A Nanobody Against a Bacterial Thioredoxin Domain: Reading an Interface One Variant at a Time

A phenylalanine in a surface loop is the most distinctive feature of this site. It gives a binder a greasy, aromatic patch to cover, with methionine, leucine and alanine nearby and the positive charges of lysine and arginine close at hand. The target is a thioredoxin domain-containing protein from bacteria, and the binder is a nanobody, a single antibody domain that reaches its target mainly through three loops, CDR1 to CDR3. Structures and effects alike come from computation, by scoring modelled interfaces, and nothing here is measured by experiment.

Target sequence: MKYLILILIPLLSFSQQDVPEEYWITDSEFEKAINSNEAFGDDNTKPVVVEFWAKFNETNCFADWDKLEDVVYYRIDIAKAPIAKKKYRVRMAPTLIVFKDGVKEVVFKAGLDLLLPADLNEIQESINEINNASKF

Starting nanobody: QVQLVESGGGLVQAGGSLRLSCVVSGSISSIFYAGWYRQAPGKQRELVAAILDDGSTLYVDSVKGRFTISKDNAKKTVYLQMNSLKPEDTADYFCNLVDEANLDEAVWGQGTQVTVSS

The two are predicted to dock like this:
């Protein structure tokens, strides 16, 4: 039995800037998306993280989107989302907002240096805290 | 269609001042983001100062108190006033701008050289 594929698996674990088409949402889909019905169990729902993205700063997008756990992830193009941009007062991209049952809980936004101030671990810890707080 | 033209660079002695200008060629709605960046020989391009549409600003620590970013919407121009210049400020300086009406594209100028002699 040959295990050459197992040696390559760690080398193929990359952060990805692009997301598949099914993770993109439109402005009209936004409110339905943040009210996700996907559940951990019978009486608890997953939070929803939306990345407000813009092409001008796409190289600094959240590239670890596929490594998040216990959350539903979406991306929205702020150039095509004036309603959501205005409602949530998004003034920089990338901006990640974590929602629980349609309510904004946490915001991570790029600073004036165009960089997100939080990494995968910090964002995941906020998701975990939200999930722990909703136990009841 | 939108182009940026930097000017105001040159040779200056340490302790001197320069004012860089970044003039927008073409039509923009409003400045969503503007920044001045610099690149010294053999170094990566780095942020120096930035300004948002609401007028808020950021400066890297090495220039804070010496450099001032500003904008003039009527003239479609972004400025960098550089005071108390040091030899380590020697670099190519680049303007970066994003128009509120076109968030698909950041526009870069071709740069203006600043050389600070001791």
């Amino acid at each position: 039995m040959k295990y050459l594929i197992l040696i390559l698996i760690p080398l193929l674990s990359f952060s990805q800037q692009d997301v598949p088409e099914e993770y993109w949402i439109t402005d009209s889909e936004f409110e339905k998306a943040i009210n996700s019905n996907e559940a951990f169990g019978d009486d608890n729902t997953k939070p929803v993280v939306v990345e407000f993205w813009a092409k001008f700063n796409e190289t600094n997008c959240f590239a670890d989107w596929d490594k998040l756990e216990d959350v539903v992830y979406y991306r929205i193009d702020i150039a095509k989302a004036p309603i959501a941009k205005k409602k949530y007062r998004v003034r920089m991209a990338p901006t990640l907002i974590v929602f629980k049952d349609g309510v904004k809980e946490v915001v991570f936004k790029a600073g004036l240096d165009l960089l997100l101030p939080a990494d995968l671990n910090e964002i995941q810890e906020s998701i975990n805290e939200i999930n722990n707080a909703s136990k009841f | 269609q939108v182009q940026l033209v930097e000017s105001g660079g040159g040779l200056v002695q340490a302790g001197g001042s320069l004012r860089l200008s970044c003039v927008v060629s073409g039509s923009i709605s409003s400045i969503f983001y503007a920044g001045w960046y610099r690149q010294a020989p053999g170094k990566q391009r780095e942020l120096v100062a930035a300004i948002l549409d609401d007028g808020s600003t950021l400066y890297v620590d090495s220039v804070k108190g010496r450099f001032t970013i500003s904008k003039d919407n009527a003239k479609k121009t972004v400025y960098l006033q550089m005071n108390s210049l040091k030899p380590e400020d020697t670099a190519d300086y680049f303007c970066n701008l994003v128009d509120e009406a076109n968030l698909d594209e950041a526009v870069w100028g071709q740069g203006t050289q600043v050389t600070v002699s001791s």

Residues are numbered sequentially along each chain. The phenylalanine is the target's F56. In the starting model, F32 in CDR1 and V98 in CDR3 pack on it, and the backbone of L103 in CDR3 hydrogen-bonds with its backbone. The side chain of Y33 in CDR1 hydrogen-bonds to the backbone of the target's L112, which also meets A50, L52 and L58 of CDR2. E100 in CDR3 forms a salt bridge with K85, the one helix residue at the site. D104 packs on K55 but lies near D77, a like charge. Each variant below is compared with the template, the best design so far.

The first variant carries two swaps, Y to F at position 33 in CDR1 and A to S at position 106 in CDR3. Predicted binding is greatly reduced, and the template stays as it is. Y33 hydrogen-bonds to the backbone of L112 and packs on L114, while A106 only grazes F56. Phenylalanine has no hydroxyl and cannot make that hydrogen bond, which probably contributes. The model finds no trustworthy placement for the variant, so its new contacts cannot be read.

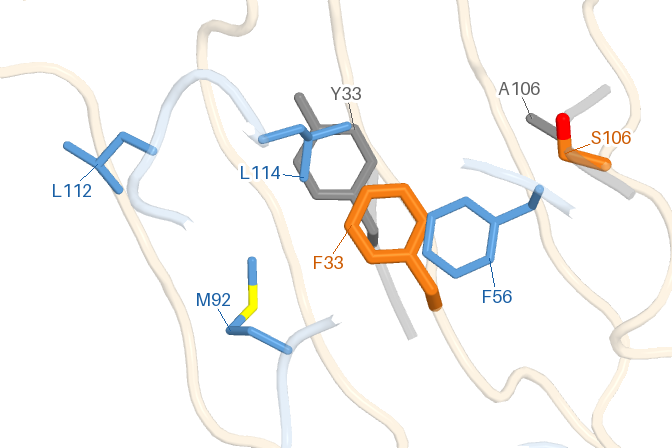
Y to F at position 33 and A to S at position 106, near F56, M92, L112 and L114 of the target, with the old side chains gray, the new ones orange and the target's residues blue. Only one of the repeated predictions is pictured each time, with dashes for its possible hydrogen bonds; some don't hold up in repeat predictions, and the text doesn't count them.

The next variant makes three swaps: L to Q at position 58 in CDR2, and L to M at position 103 and E to Q at position 105, both in CDR3. Predicted binding is improved, and this becomes the template. L58 only packs on L112; Q58 keeps that packing and adds a side-chain hydrogen bond to the L112 backbone, a likely source of the gain. M103 keeps the backbone pairing with F56 and the packing on A79 but gives up I78. Position 105 touches F56 lightly either way. The three swaps are not separated.

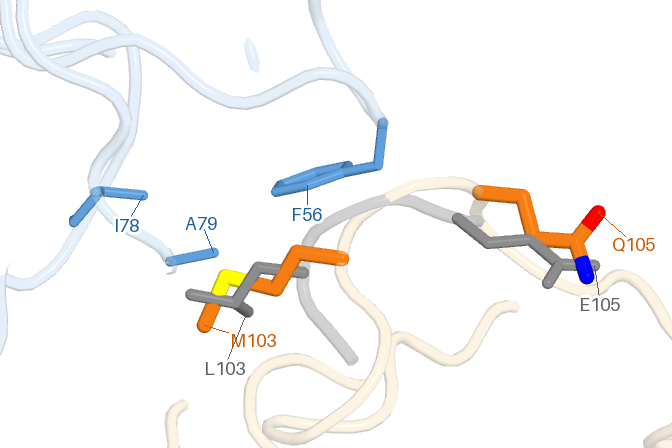
L to M at position 103 and E to Q at position 105, near F56, I78 and A79 of the target.

Now CDR3 changes at two neighboring positions, M to L at position 103 and D to T at position 104. Predicted affinity falls, and the template is kept. L103 still pairs with F56 through its backbone, but the packing M103 had on A79 is gone, which may account for the loss. T104 packs on K55 as D104 does, though without a negative charge to offer the lysine. The pair leaves each swap's share open.

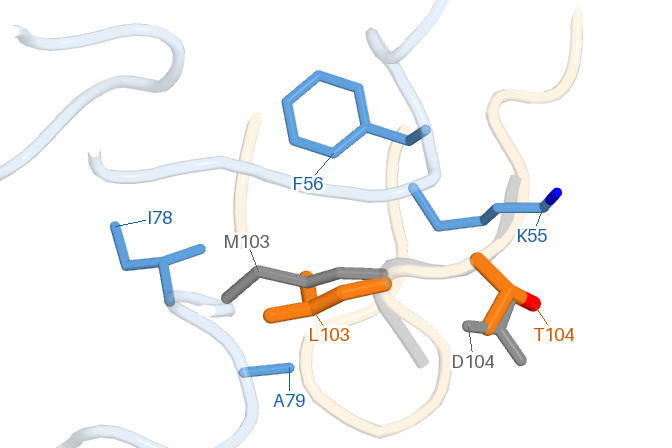
M to L at position 103 and D to T at position 104, near K55, F56, I78 and A79 of the target.

Three swaps come together next: L to I at position 52 and D to Q at position 54, both in CDR2, with D to T at position 104 again. Predicted binding is reduced, so the template does not change. In the template, D54 forms a salt bridge with the target's R91; Q54 is neutral and makes only slight contact, a plausible reason for the drop. I52 also holds M92 and L112 more loosely than L52, and Y33 loses its packing on L112. M103 gains packing on F56, and T104 still packs on K55.

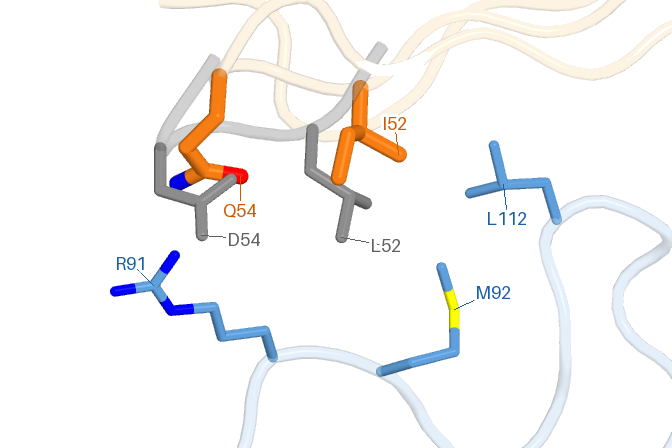
L to I at position 52 and D to Q at position 54, near R91, M92 and L112 of the target.

The following variant pairs F to Q at position 32 in CDR1 with D to A at position 53 in CDR2. Predicted affinity falls sharply, and the template stands. F32 packs on F56, and D53 forms a salt bridge with K85. The variant removes an aromatic ring from one place and a negative charge from the other, and either loss could matter. No reliable pose emerges to show what replaces them.

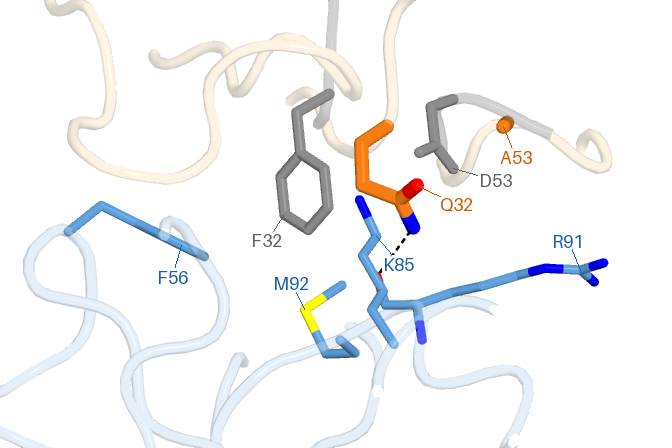
F to Q at position 32 and D to A at position 53, near F56, K85, R91 and M92 of the target.

Back in CDR3, D to Y at position 104 is combined with Q to G at position 105. Predicted binding is much reduced, and the template carries on unchanged. D104 packs on K55, and Q105 lies lightly against F56. Tyrosine is far bulkier than aspartate and may not fit here, but the model is too uncertain to show a clash, and glycine's part cannot be told apart.

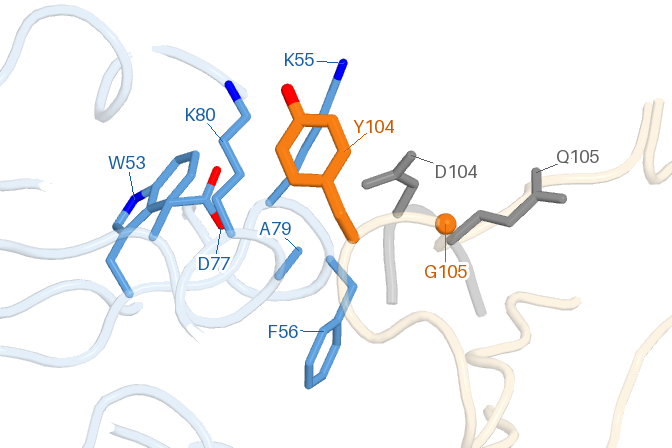
D to Y at position 104 and Q to G at position 105, near K55, F56, D77 and K80 of the target.

Another variant joins F to N at position 32 in CDR1 to L to T at position 52 in CDR2. The outcome is a large drop in predicted affinity, and the template is retained. F32 packs on F56, while L52 packs on M92 and L112. Both replacements are smaller and more polar, so they probably cover these greasy residues less well. Again the model settles on no dependable arrangement.

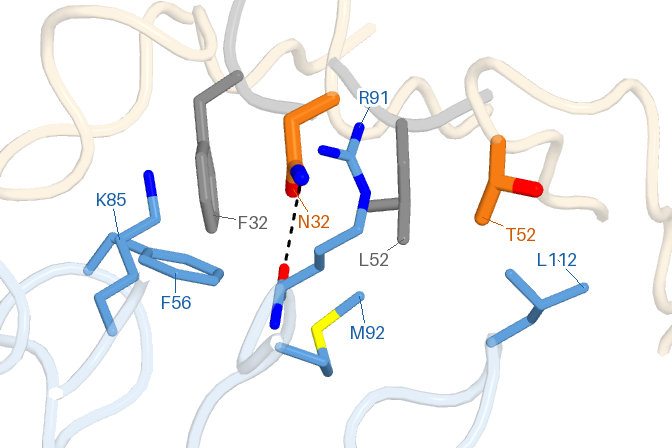
F to N at position 32 and L to T at position 52, near F56, R91, M92 and L112 of the target.

Next, F to I at position 32 is tried with V to R at position 98 in CDR3. Predicted binding is again greatly reduced, leaving the template in place. Both original residues pack on F56. Isoleucine is greasy but has no aromatic ring, and arginine brings a positive charge to a site that already holds K85 and R91. Either could be at fault, and without a confident pose the contacts cannot decide.

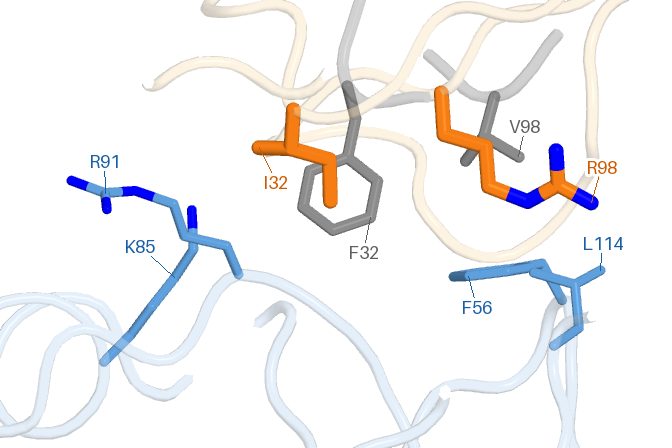
F to I at position 32 and V to R at position 98, near F56, K85, R91 and L114 of the target.

This variant changes D to S at position 54 in CDR2 and A to K at position 106 in CDR3. Predicted binding is essentially unchanged, and the template is not replaced. S54 loses the salt bridge that D54 makes with R91 and barely meets that residue. K106, with a much longer side chain than alanine, packs on F56 and L114, and M103 also gains packing on F56. Gains and losses may simply offset each other.

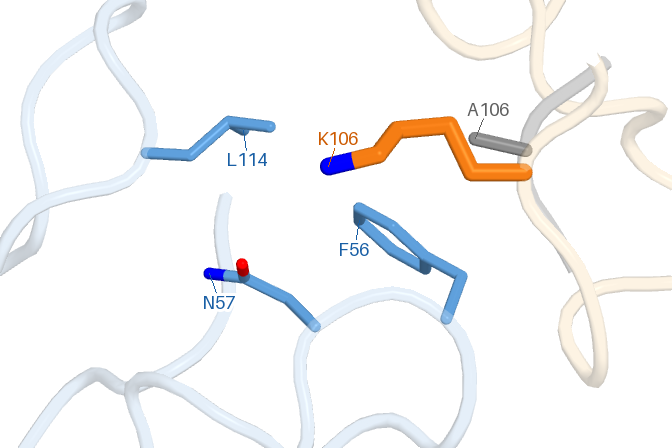
A to K at position 106, near F56, N57 and L114 of the target.

Two CDR3 swaps follow, D to T at position 104 and A to L at position 106. Predicted affinity rises, and the pair enters the template. T104 packs on K55 just as D104 does. L106 touches F56 and L114, though lightly, where A106 only brushes F56, and M103 now packs on F56 too. The extra greasy surface at 106 probably helps. T104 was present in two weaker variants, so its own effect remains unclear.

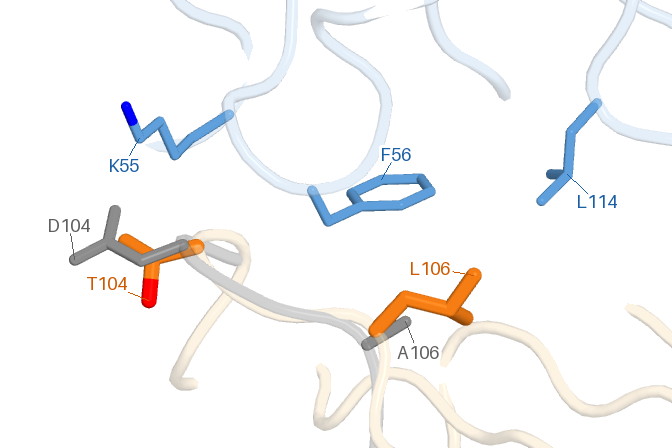
D to T at position 104 and A to L at position 106, near K55, F56 and L114 of the target.

The next pair is Y to L at position 33 in CDR1 and V to Q at position 98 in CDR3. Predicted binding is reduced, and the template remains. The whole nanobody shifts in the model. L33 keeps packing on L112 but loses M92, L114 and the side-chain hydrogen bond to the L112 backbone. Q98 gives up F56 for a hydrogen bond to the R91 backbone. Y37 and L47 pick up contacts, yet F32 leaves F56, D54 loses its salt bridge with R91, and Q58 loses its hydrogen bond. The new contacts apparently do not repay the old ones.

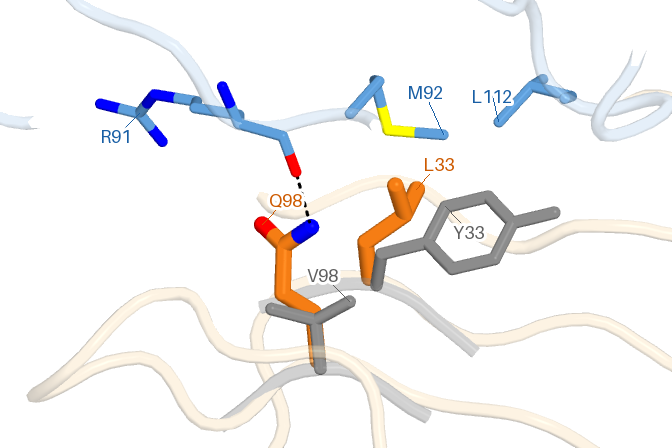
Y to L at position 33 and V to Q at position 98, near R91, M92 and L112 of the target, with the old binder laid onto the new pose.

Here Q to D at position 58 in CDR2 accompanies L to F at position 106 in CDR3. Predicted binding is improved, and both swaps join the template. F106 packs firmly on F56 and L114 where L106 only touches them, and its larger aromatic surface is a likely help. F32 also gains M92. D58 still packs on L112 but loses Q58's hydrogen bond, and Y33 loses its own. The contacts show no benefit from D58 itself.

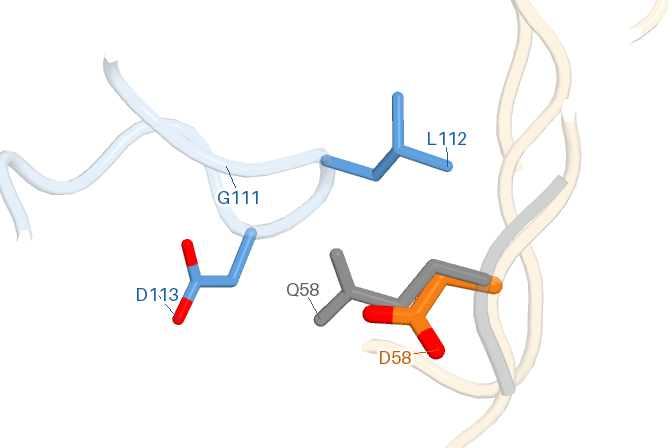
Q to D at position 58, near G111, L112 and D113 of the target.

Position 32 in CDR1 now changes from F to M, together with L to K at position 52 in CDR2. Predicted affinity drops steeply, and the template is unaltered. F32 by this stage packs on F56, K85, R91 and M92, and L52 on M92 and L112. Methionine is greasy but not aromatic, while lysine puts a charge against greasy neighbors. Either may be costly, and the model offers no clear pose to settle it.

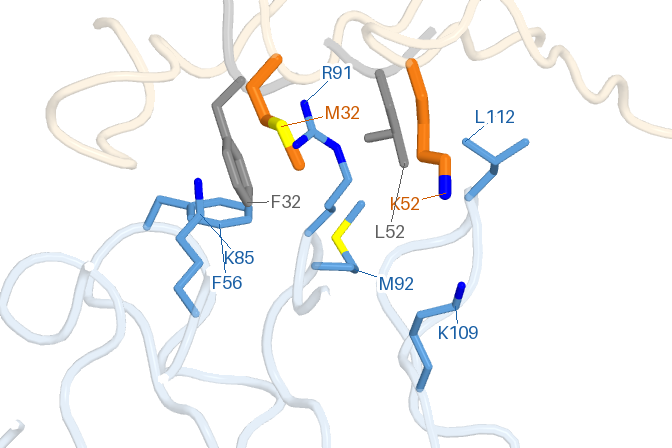
F to M at position 32 and L to K at position 52, near F56, R91, M92 and L112 of the target.

Y to F at position 33 returns, this time with E to Y at position 100 in CDR3. Predicted binding is reduced, and the template holds. E100's salt bridge with K85 disappears, since tyrosine carries no negative charge to pair with the lysine, and this is a probable cause. Y100 packs on A79 instead. F33 keeps M92 but loses L114, F32 loses R91 and M92, and A50 loses L112, against a gain of L112 by L47. Y33 has no hydrogen bond in this template, so a lost bond cannot explain its share.

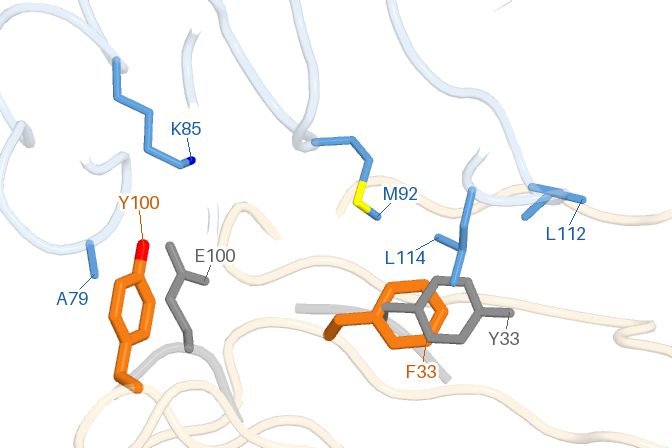
Y to F at position 33 and E to Y at position 100, near A79, K85, M92 and L112 of the target.

In CDR2, L to I at position 52 is joined by D to E at position 53. Predicted affinity rises, and the variant becomes the template. D53 has no steady contact with the target in the preceding model, whereas E53 forms salt bridges with K85 and R91 and packs on R91. Glutamate keeps the negative charge on a longer side chain, which probably lets it engage both. I52 packs on L112 but gives up M92, so the contacts suggest no gain from that swap.

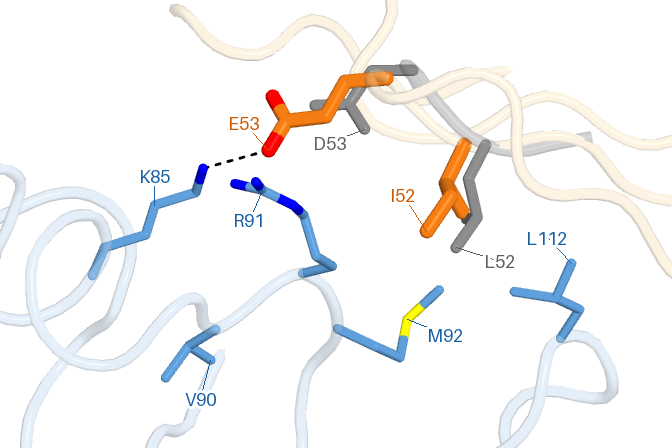
L to I at position 52 and D to E at position 53, near K85, R91, M92 and L112 of the target.

This template is the best design overall, and its predicted binding is far better than that of the starting nanobody.

Final nanobody: QVQLVESGGGLVQAGGSLRLSCVVSGSISSIFYAGWYRQAPGKQRELVAAIIEDGSTDYVDSVKGRFTISKDNAKKTVYLQMNSLKPEDTADYFCNLVDEANMTQFVWGQGTQVTVSS

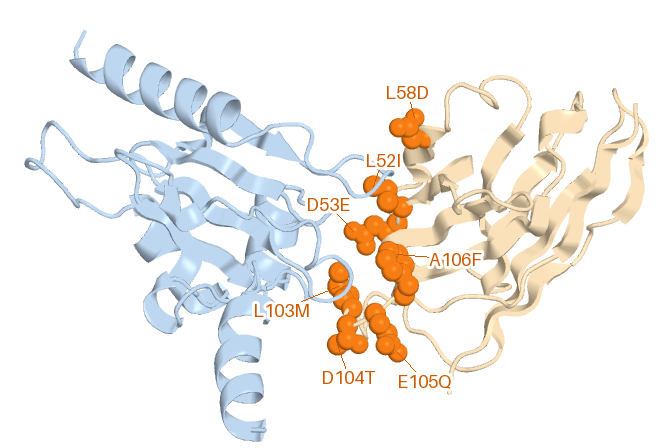
The whole final complex, with the target in pale blue, the binder in pale orange and the side chains that differ from the start as orange spheres.

The predictions favor a binder that covers F56 with greasy, preferably aromatic side chains and surrounds K85 and R91 with negative charge. At position 32 they favor phenylalanine: Q, N, I and M all accompany large losses, though always beside a second swap. Position 33 favors tyrosine over F or L, with the same caution. V98 packs on F56, and neither R nor Q does well there in combination. Position 106 suits a large greasy residue, with F in the final design.

For the charged part of the site, the predictions favor E100 facing K85, E53 reaching K85 and R91, and D54 facing R91. Losing the charge at 54 goes with a weaker or merely equal result. Along L112, position 52 favors a greasy residue; T and K appear only in much weaker variants, while I appears in both a weaker and a stronger one. Position 58 accepts Q or D, A50 also packs on L112, and L47 lies against D113. M103 pairs with F56 through its backbone and packs on A79. T104 is acceptable beside K55 in the right company, while tyrosine there is a risk. What to avoid, then, is losing the ring at 32, adding positive charge near K85 and R91, or placing polar side chains against F56 and L112 without a contact that repays the change.